Scientist: How does the starting minibinder sit on its target, the Holliday junction resolvase RecU from Halobacteroidaceae?

The target sequence is: MGYNINYANRGQNLENMIETSNQQYSFQQRALIQKIPTPVKVLNINSRTGKITNGFYKKKSTVDYIGVYNGVSIAFDAKETSIKTRFDLSNVKQHQHKYLKQWNDNGGIGFLIIYFNKLDELYYLPFQLLDDYWQGMLQGGRKSIPYQEIAQKEFLIGSKGLVLVDYLSIVDKIIADKDNYNS

The starting binder is: MSSDRRQQGRELMKALERGSAAGAVVVVLAGTEEPEPRYMRRMKEIMKGPDADPEQKRRLRRALRKLARLLAEERSEEEIAEAREEILSILEE

Predicted structure:
Amino acid sequence: MGYNINYANRGQNLENMIETSNQQYSFQQRALIQKIPTPVKVLNINSRTGKITNGFYKKKSTVDYIGVYNGVSIAFDAKETSIKTRFDLSNVKQHQHKYLKQWNDNGGIGFLIIYFNKLDELYYLPFQLLDDYWQGMLQGGRKSIPYQEIAQKEFLIGSKGLVLVDYLSIVDKIIADKDNYNS
Amino acid sequence: MSSDRRQQGRELMKALERGSAAGAVVVVLAGTEEPEPRYMRRMKEIMKGPDADPEQKRRLRRALRKLARLLAEERSEEEIAEAREEILSILEE
């Protein structure tokens, strides 16, 4: 029996929930997903504790999560918004879009996980949908993806067993579709 | 850490069976800070490109399968590193 979890009531941020889910995937020997840390330039360290007290993030060339599942590479970022009606493209940095495009062009599966925190809903956003709106924006079109385009039944991420954010169930369907078209 | 080696070997073999250059590169470069797009492109060119050298493709496939075996057998870190270097050398030709 799976858990019926309200993400907002768990007291964890989105990043922690994804990392806990990735730990379960690894423990179950189901997938190897690693988080790529953002490089930090350290300006100040508390000499007594060793803690960083001032610094800034260096430019990152990748997305946050990269891995392999059933022989297929995946890459994704997690995004959160308090807006109920759209996902603003300004939430996606240019290097993130570029990396996901290169990943997708080389046979991987690129996507976003989007948390609408006022609705307590998690969605898988395929790279192609992101890219369609991104290209439209570059040509003077709208700078956001409407909620209705994201909130489709097949994109809804739920929990399964001990996996809080079960995005691999959606990836399974994409792999199955690719096998049917590319076999 | 050593249990990850067997799973890496299985994932590499699955990537090869699917013809997934990106999947293979992720396993080859496991433990580095990030896979570089040039390696993904180069592996795809050698394995599937219209101008691919058949001998280079054969060498790359052999090296990839060797790495998968070494990972699945949980061979020494030195042996696995040498196998990775062989693959990278082919990719940089």

Colleague: The binder's first helix lies across target Gln29, Leu32 and the turn around Asn70 and Gly71. Binder Val26, in the second helix, and Met40, in the third, both meet target Trp103. These structures and all the binding outcomes are computed, so experiments could show something different.

Scientist: With that as the running best, what do the binder substitutions Arg18→Ala, Val26→Ile, Glu34→Arg and Arg41→Ile do together?

Colleague: The design is predicted to bind much more weakly, and has no reliable placement on the target. Binder Arg18 originally forms a salt bridge with target Asp179, which alanine cannot do. The substitutions also enlarge binder Val26, reverse the charge of Glu34, a hydrogen-bond partner of target Ser61, and replace the binder's peripheral Arg41. No single one can be blamed.

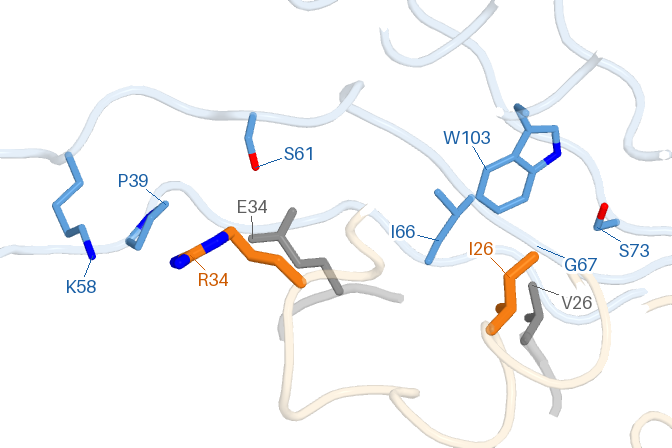
Val26→Ile and Glu34→Arg near target Ser61, Ile66 and Trp103, with old side chains gray, new ones orange and target residues blue. In every panel, a dashed line is a polar contact in that particular model; the text counts only contacts that most of the models share.

Scientist: What about Glu11→Ala in the first helix?

Colleague: Predicted binding is essentially unchanged. Glutamate hydrogen-bonds to the backbone of target Asn70 and Gly71, whereas alanine only grazes target Leu32. The binder shifts, though, and new contacts, including its Leu29 against target Trp103, may offset the loss. The starting design remains the running best.

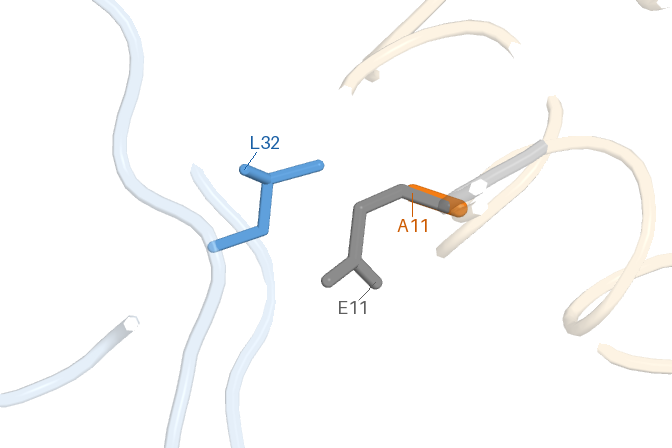
Glu11→Ala near target Leu32, with the old binder laid onto the new pose.

Scientist: And Gln7→Leu, in the same helix?

Colleague: This design is predicted to bind more tightly and becomes the running best. Leucine keeps glutamine's contacts with target Gln29 and Leu32 and adds Ala31, suggesting that a nonpolar side chain suits this patch. Binder Asp4 and Lys14 also gain hydrogen bonds to target Ser26 and Asn70, respectively.

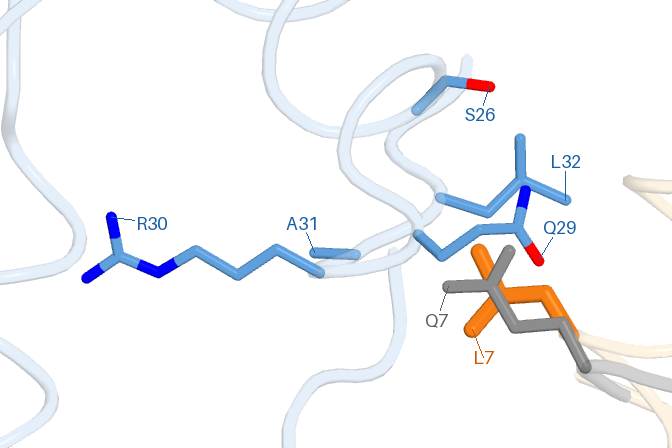
Gln7→Leu beside target Gln29, Ala31 and Leu32.

Scientist: What does Gln8→Met do next door?

Colleague: It is computed to be about neutral and is not kept. Both side chains rest against target Leu32, so the more hydrophobic methionine finds no new partner.

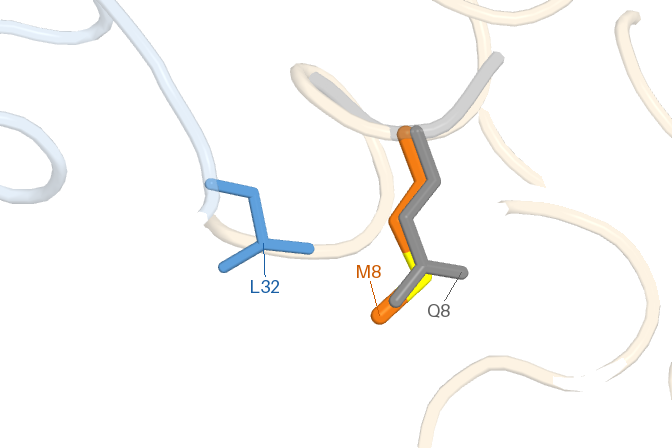
Gln8→Met beside target Leu32.

Scientist: How does Glu11→Ala fare with binder Leu7 in place?

Colleague: Here predicted binding is reduced. Alanine still touches target Val68, but loses Tyr69 and the hydrogen bonds to the Asn70 and Gly71 backbone. This time the binder does not shift, which may explain why the same loss now has a cost. A substitution's effect can depend on the sequence around it.

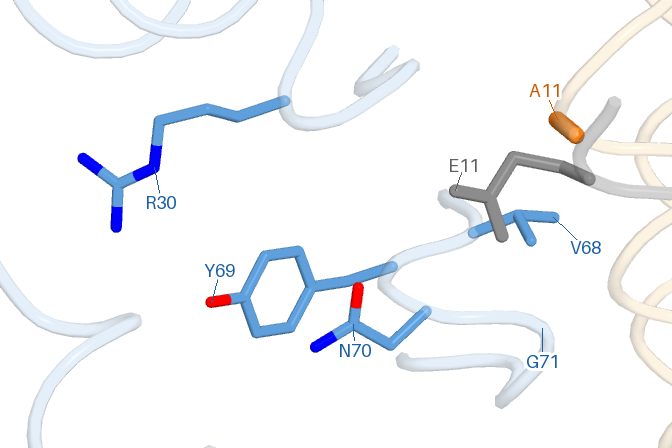
Glu11→Ala facing target Val68, Tyr69, Asn70 and Gly71.

Scientist: What about Arg41→Met in the third helix?

Colleague: Predicted binding stays about level, and arginine is retained. Either residue only brushes target Asn106, so there seems little to gain or lose by removing the charge.

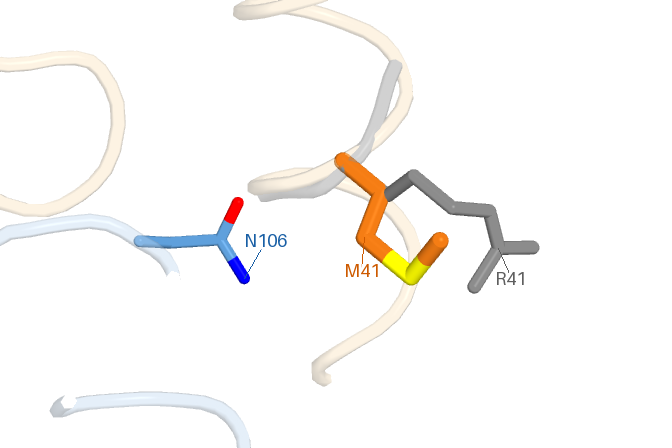
Arg41→Met near target Asn106.

Scientist: And Arg18→Asn in the first helix?

Colleague: That is computed to be unfavorable. Arginine lies along target Gly71 and Val72, hydrogen-bonds to the Asn70 backbone and pairs with Asp179. Asparagine keeps only a faint touch on target Asn70, probably because it lacks both the reach and the positive charge.

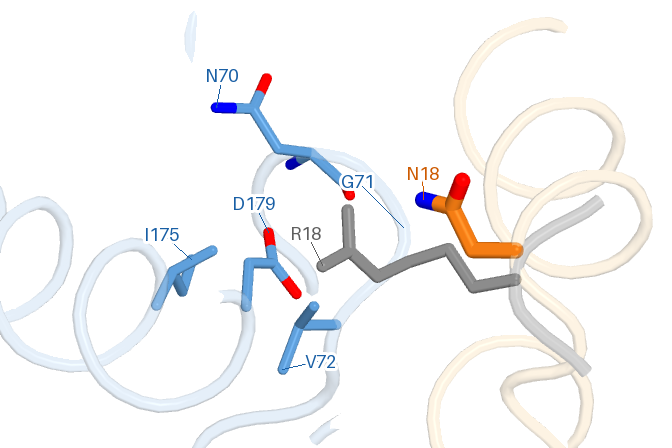
Arg18→Asn with target Asn70, Gly71, Val72 and Asp179.

Scientist: What happens with Ser3→Gln, Glu11→Phe, Ala15→His and Ser20→Glu?

Colleague: The design is predicted to bind more weakly. The pose shifts, and binder Phe11 lies against target residues Gln29 through Leu32 instead of bonding to the turn. Binder His15 meets target Val68 in place of Gly71, binder Glu20 loses serine's bond to the target Gly71 backbone, and binder Gln3 finds no lasting partner. Losing hold of the turn is a plausible cause, though the effects cannot be separated.

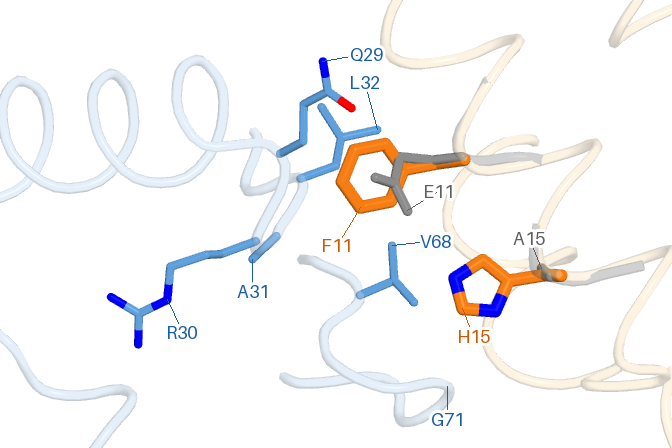
Glu11→Phe and Ala15→His near target Leu32, Val68 and Gly71, with the old binder laid onto the new pose.

Scientist: How about Leu7→Tyr?

Colleague: Predicted binding is reduced, so leucine stays. Tyrosine keeps target Ala31 and Leu32 and trades Gln29 for Arg30, even hydrogen-bonding to its backbone. Those contacts do not readily explain the decline, although the larger ring may fit less comfortably.

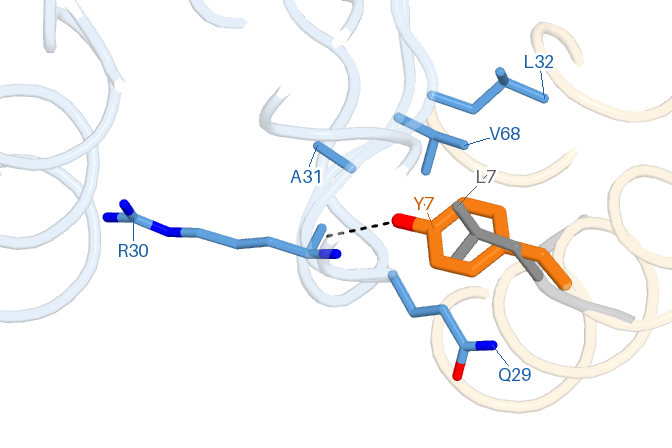
Leu7→Tyr beside target Gln29, Arg30, Ala31 and Leu32.

Scientist: What does Ser3→Ala do in the binder's opening loop?

Colleague: It leaves predicted binding much the same and is not carried forward. Both small residues just skim target Gln29, so the serine hydroxyl appears to contribute little.

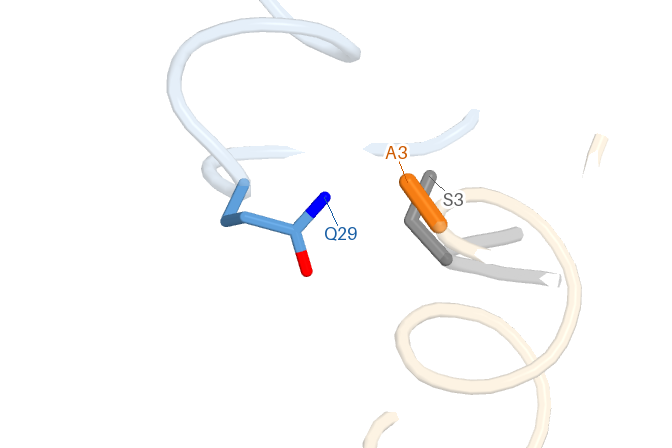
Ser3→Ala near target Gln29.

Scientist: And Glu11→Asn, Ala15→His, Ala22→Thr and Pro37→Met together?

Colleague: They are computed to be strongly unfavorable, leaving no trustworthy pose from which to read new contacts. In the running best, binder Glu11 and Ala15 sit against the target's Gly71 turn, binder Ala22 lies near target Ser73, and binder Pro37 meets target Tyr99 and Gln102. Shortening the glutamate while enlarging the other three might spoil a close fit.

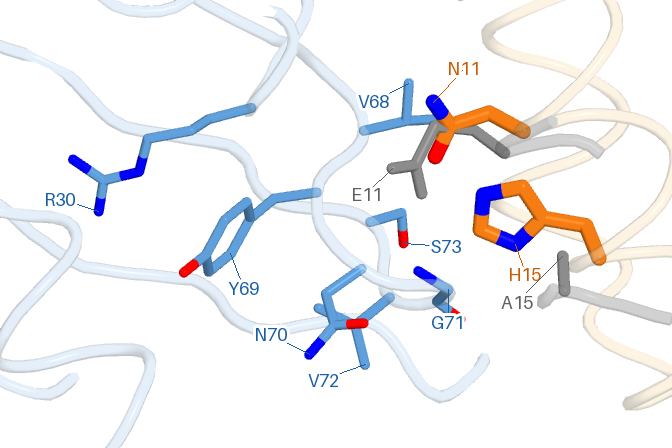
Glu11→Asn and Ala15→His by target residues Val68 through Ser73.

Scientist: What about Glu11→Phe, Ser20→Thr, Ala22→Ser and Met40→Asn?

Colleague: This design is predicted to bind more weakly. Binder positions 11 and 20 lose their hydrogen bonds to the target's turn, with phenylalanine settling against target Ala31, Leu32 and Val68 as the pose shifts. Binder Ser22 gains a bond to the target Gly71 backbone, while binder Asn40 bonds to target Ser73 and keeps Trp103 but loses Asn106. The new bonds apparently do not make up for what is displaced.

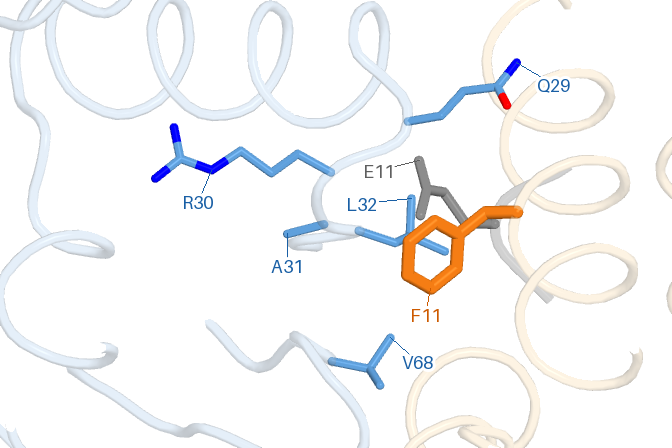
Glu11→Phe near target Ala31, Leu32 and Val68, with the old binder laid onto the new pose.

Scientist: What happens with Gln8→Met, Met13→Glu, Glu36→Tyr and Pro37→Val?

Colleague: Predicted binding is improved, and all four join Leu7 in the running best. In the third helix, binder Glu36 has no stable partner, but tyrosine lies against target Ile66 and Trp103 and hydrogen-bonds to Gln34. A ring with a polar tip plausibly suits that hydrophobic patch and its polar edge. The backbone of binder Gly31 also gains a bond to target Gln34.

Binder Val37 keeps proline's contacts with target Tyr99 and Gln102, binder Met8 stays on target Leu32, and binder Glu13, like the methionine it replaces, makes no persistent contact. Tyrosine is the most visible change, but it is never tried alone, so the credit belongs to the group.

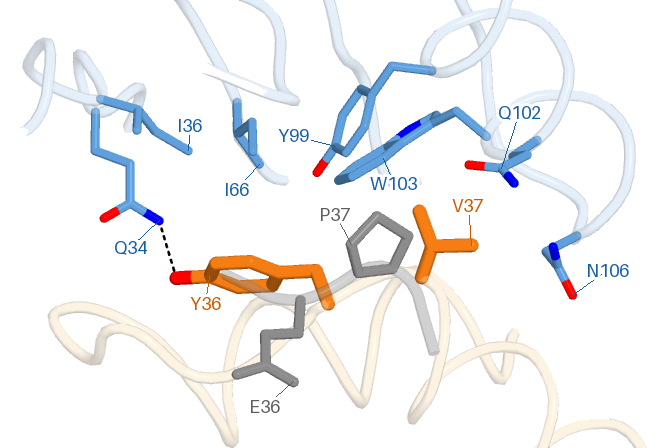
Pro37→Val and Glu36→Tyr with target Gln34, Ile66, Tyr99, Gln102 and Trp103.

Scientist: And Glu55→Asp in the fourth helix?

Colleague: Predicted binding is effectively unchanged, and glutamate stays. Neither residue engages the target, and the substitution preserves the charge.

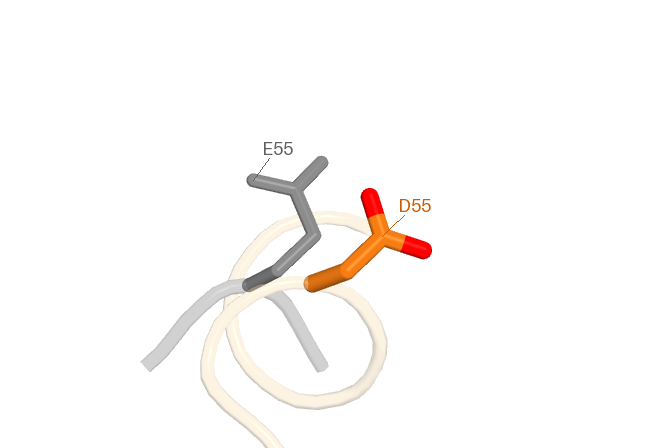
Glu55→Asp, with no target residue close enough to be drawn.

Scientist: How about Ser3→Phe?

Colleague: It is computed to be favorable and enters the running best. Where serine hardly reaches target Gln29, phenylalanine rests on Leu32 and Gln34. Binder Asp4 gains a hydrogen bond to target Gln29, although binder Leu7 loses target Ala31. Since alanine makes no appreciable difference here, the gain probably needs a side chain large enough to cover additional surface.

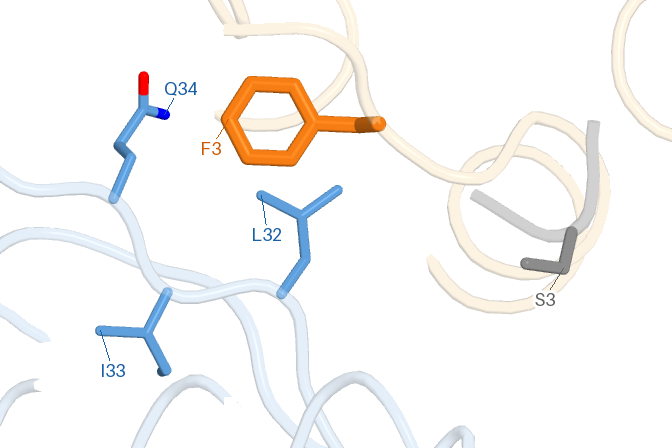
Ser3→Phe beside target Leu32, Ile33 and Gln34, with the old binder laid onto the new pose.

Scientist: What do Leu7→Tyr, Arg10→Tyr, Ala22→Asn and Val26→Leu do?

Colleague: The design is predicted to bind far more weakly. Binder Tyr7 adds bonds to the target backbone at Arg30 and Ala31, but binder Tyr10 loses arginine's bond to target Gln29. Binder Asn22 and Leu26 both press against target Ser73, with the leucine also exchanging target Val68 for Ile66. Meanwhile, binder Lys14 parts from target Asn70, and binder Tyr36 from target Trp103. The added bulk may disturb neighboring contacts, though no single cause is isolated.

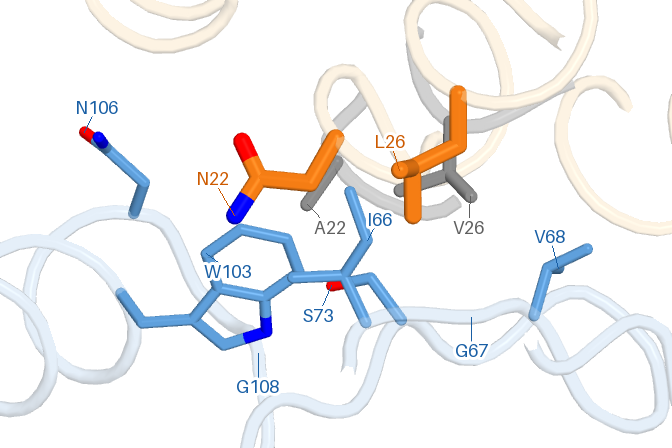
Val26→Leu and Ala22→Asn among target Ile66, Gly67, Ser73 and Trp103.

Scientist: And Met1→Ala, Asp4→Asn, Ala30→Thr and Met40→Val?

Colleague: Together they reduce predicted binding. Binder Met40 spans target Trp103 and Asn106, whereas the shorter valine reaches only Asn106. Binder position 4 switches its hydrogen bond from target Gln29 to Ser26, while binder positions 1 and 30 still make little or no contact. Losing the tryptophan contact is a reasonable suspect, but the other substitutions could contribute.

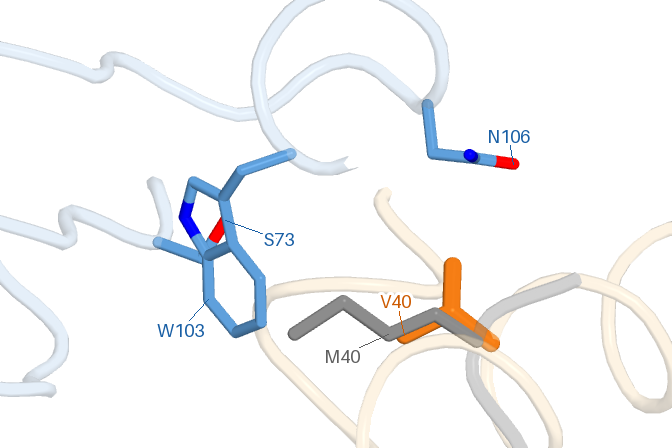
Met40→Val with target Ser73, Trp103 and Asn106.

Scientist: What about Arg10→Pro?

Colleague: That substitution is computed to be unfavorable. Arginine's hydrogen bond to target Gln29 disappears, and proline offers no contact in return. Proline also lacks the backbone hydrogen that helps hold a helix together, so distortion might explain why binder Lys14 loses its bond to target Asn70.

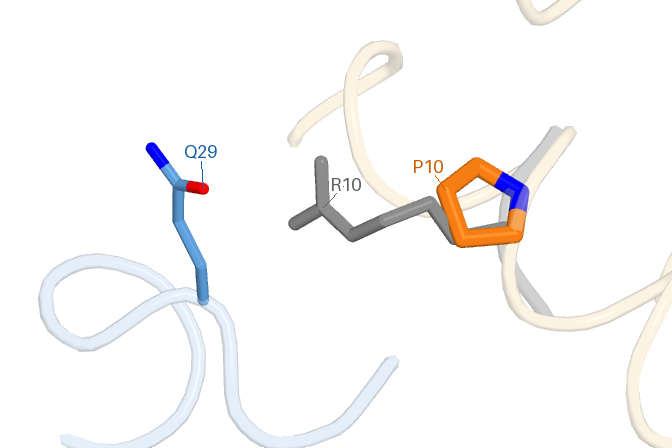
Arg10→Pro near target Gln29.

Scientist: Which design comes out best overall?

Colleague: It is the one carrying Ser3→Phe, Gln7→Leu, Gln8→Met, Met13→Glu, Glu36→Tyr and Pro37→Val. It is predicted to bind much more tightly than the start, with a confidently modelled interface.

Its sequence is: MSFDRRLMGRELEKALERGSAAGAVVVVLAGTEEPYVRYMRRMKEIMKGPDADPEQKRRLRRALRKLARLLAEERSEEEIAEAREEILSILEE

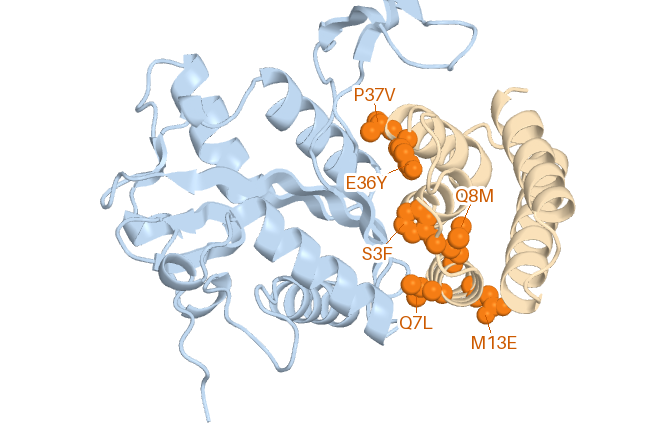
The whole final complex, with the target pale blue, the binder pale orange and side chains that differ from the start as orange spheres.

Scientist: So what does this target want from a binder?

Colleague: The predictions favor nonpolar cover around target Leu32, supplied by phenylalanine at binder position 3 and leucine at 7, each supported by a single substitution. At the target's Asn70 and Gly71 turn, they favor long polar side chains that bond to the backbone: binder Glu11, at least once Leu7 is present, and Arg18, which also reaches target Asp179. Around target Trp103, they favor binder Val26, Tyr36, Val37 and Met40, a largely hydrophobic set whose support comes only from combined substitutions.

They weigh against tyrosine at binder position 7, proline in place of Arg10, and shortening the side chains that hold the turn. Adding bulk at binder positions 15, 22 and 26 also looks risky, though it is never tested alone. An extra hydrogen bond does not by itself improve predicted binding, and the favored designs add contact while leaving the hold on the turn and on target Trp103 intact.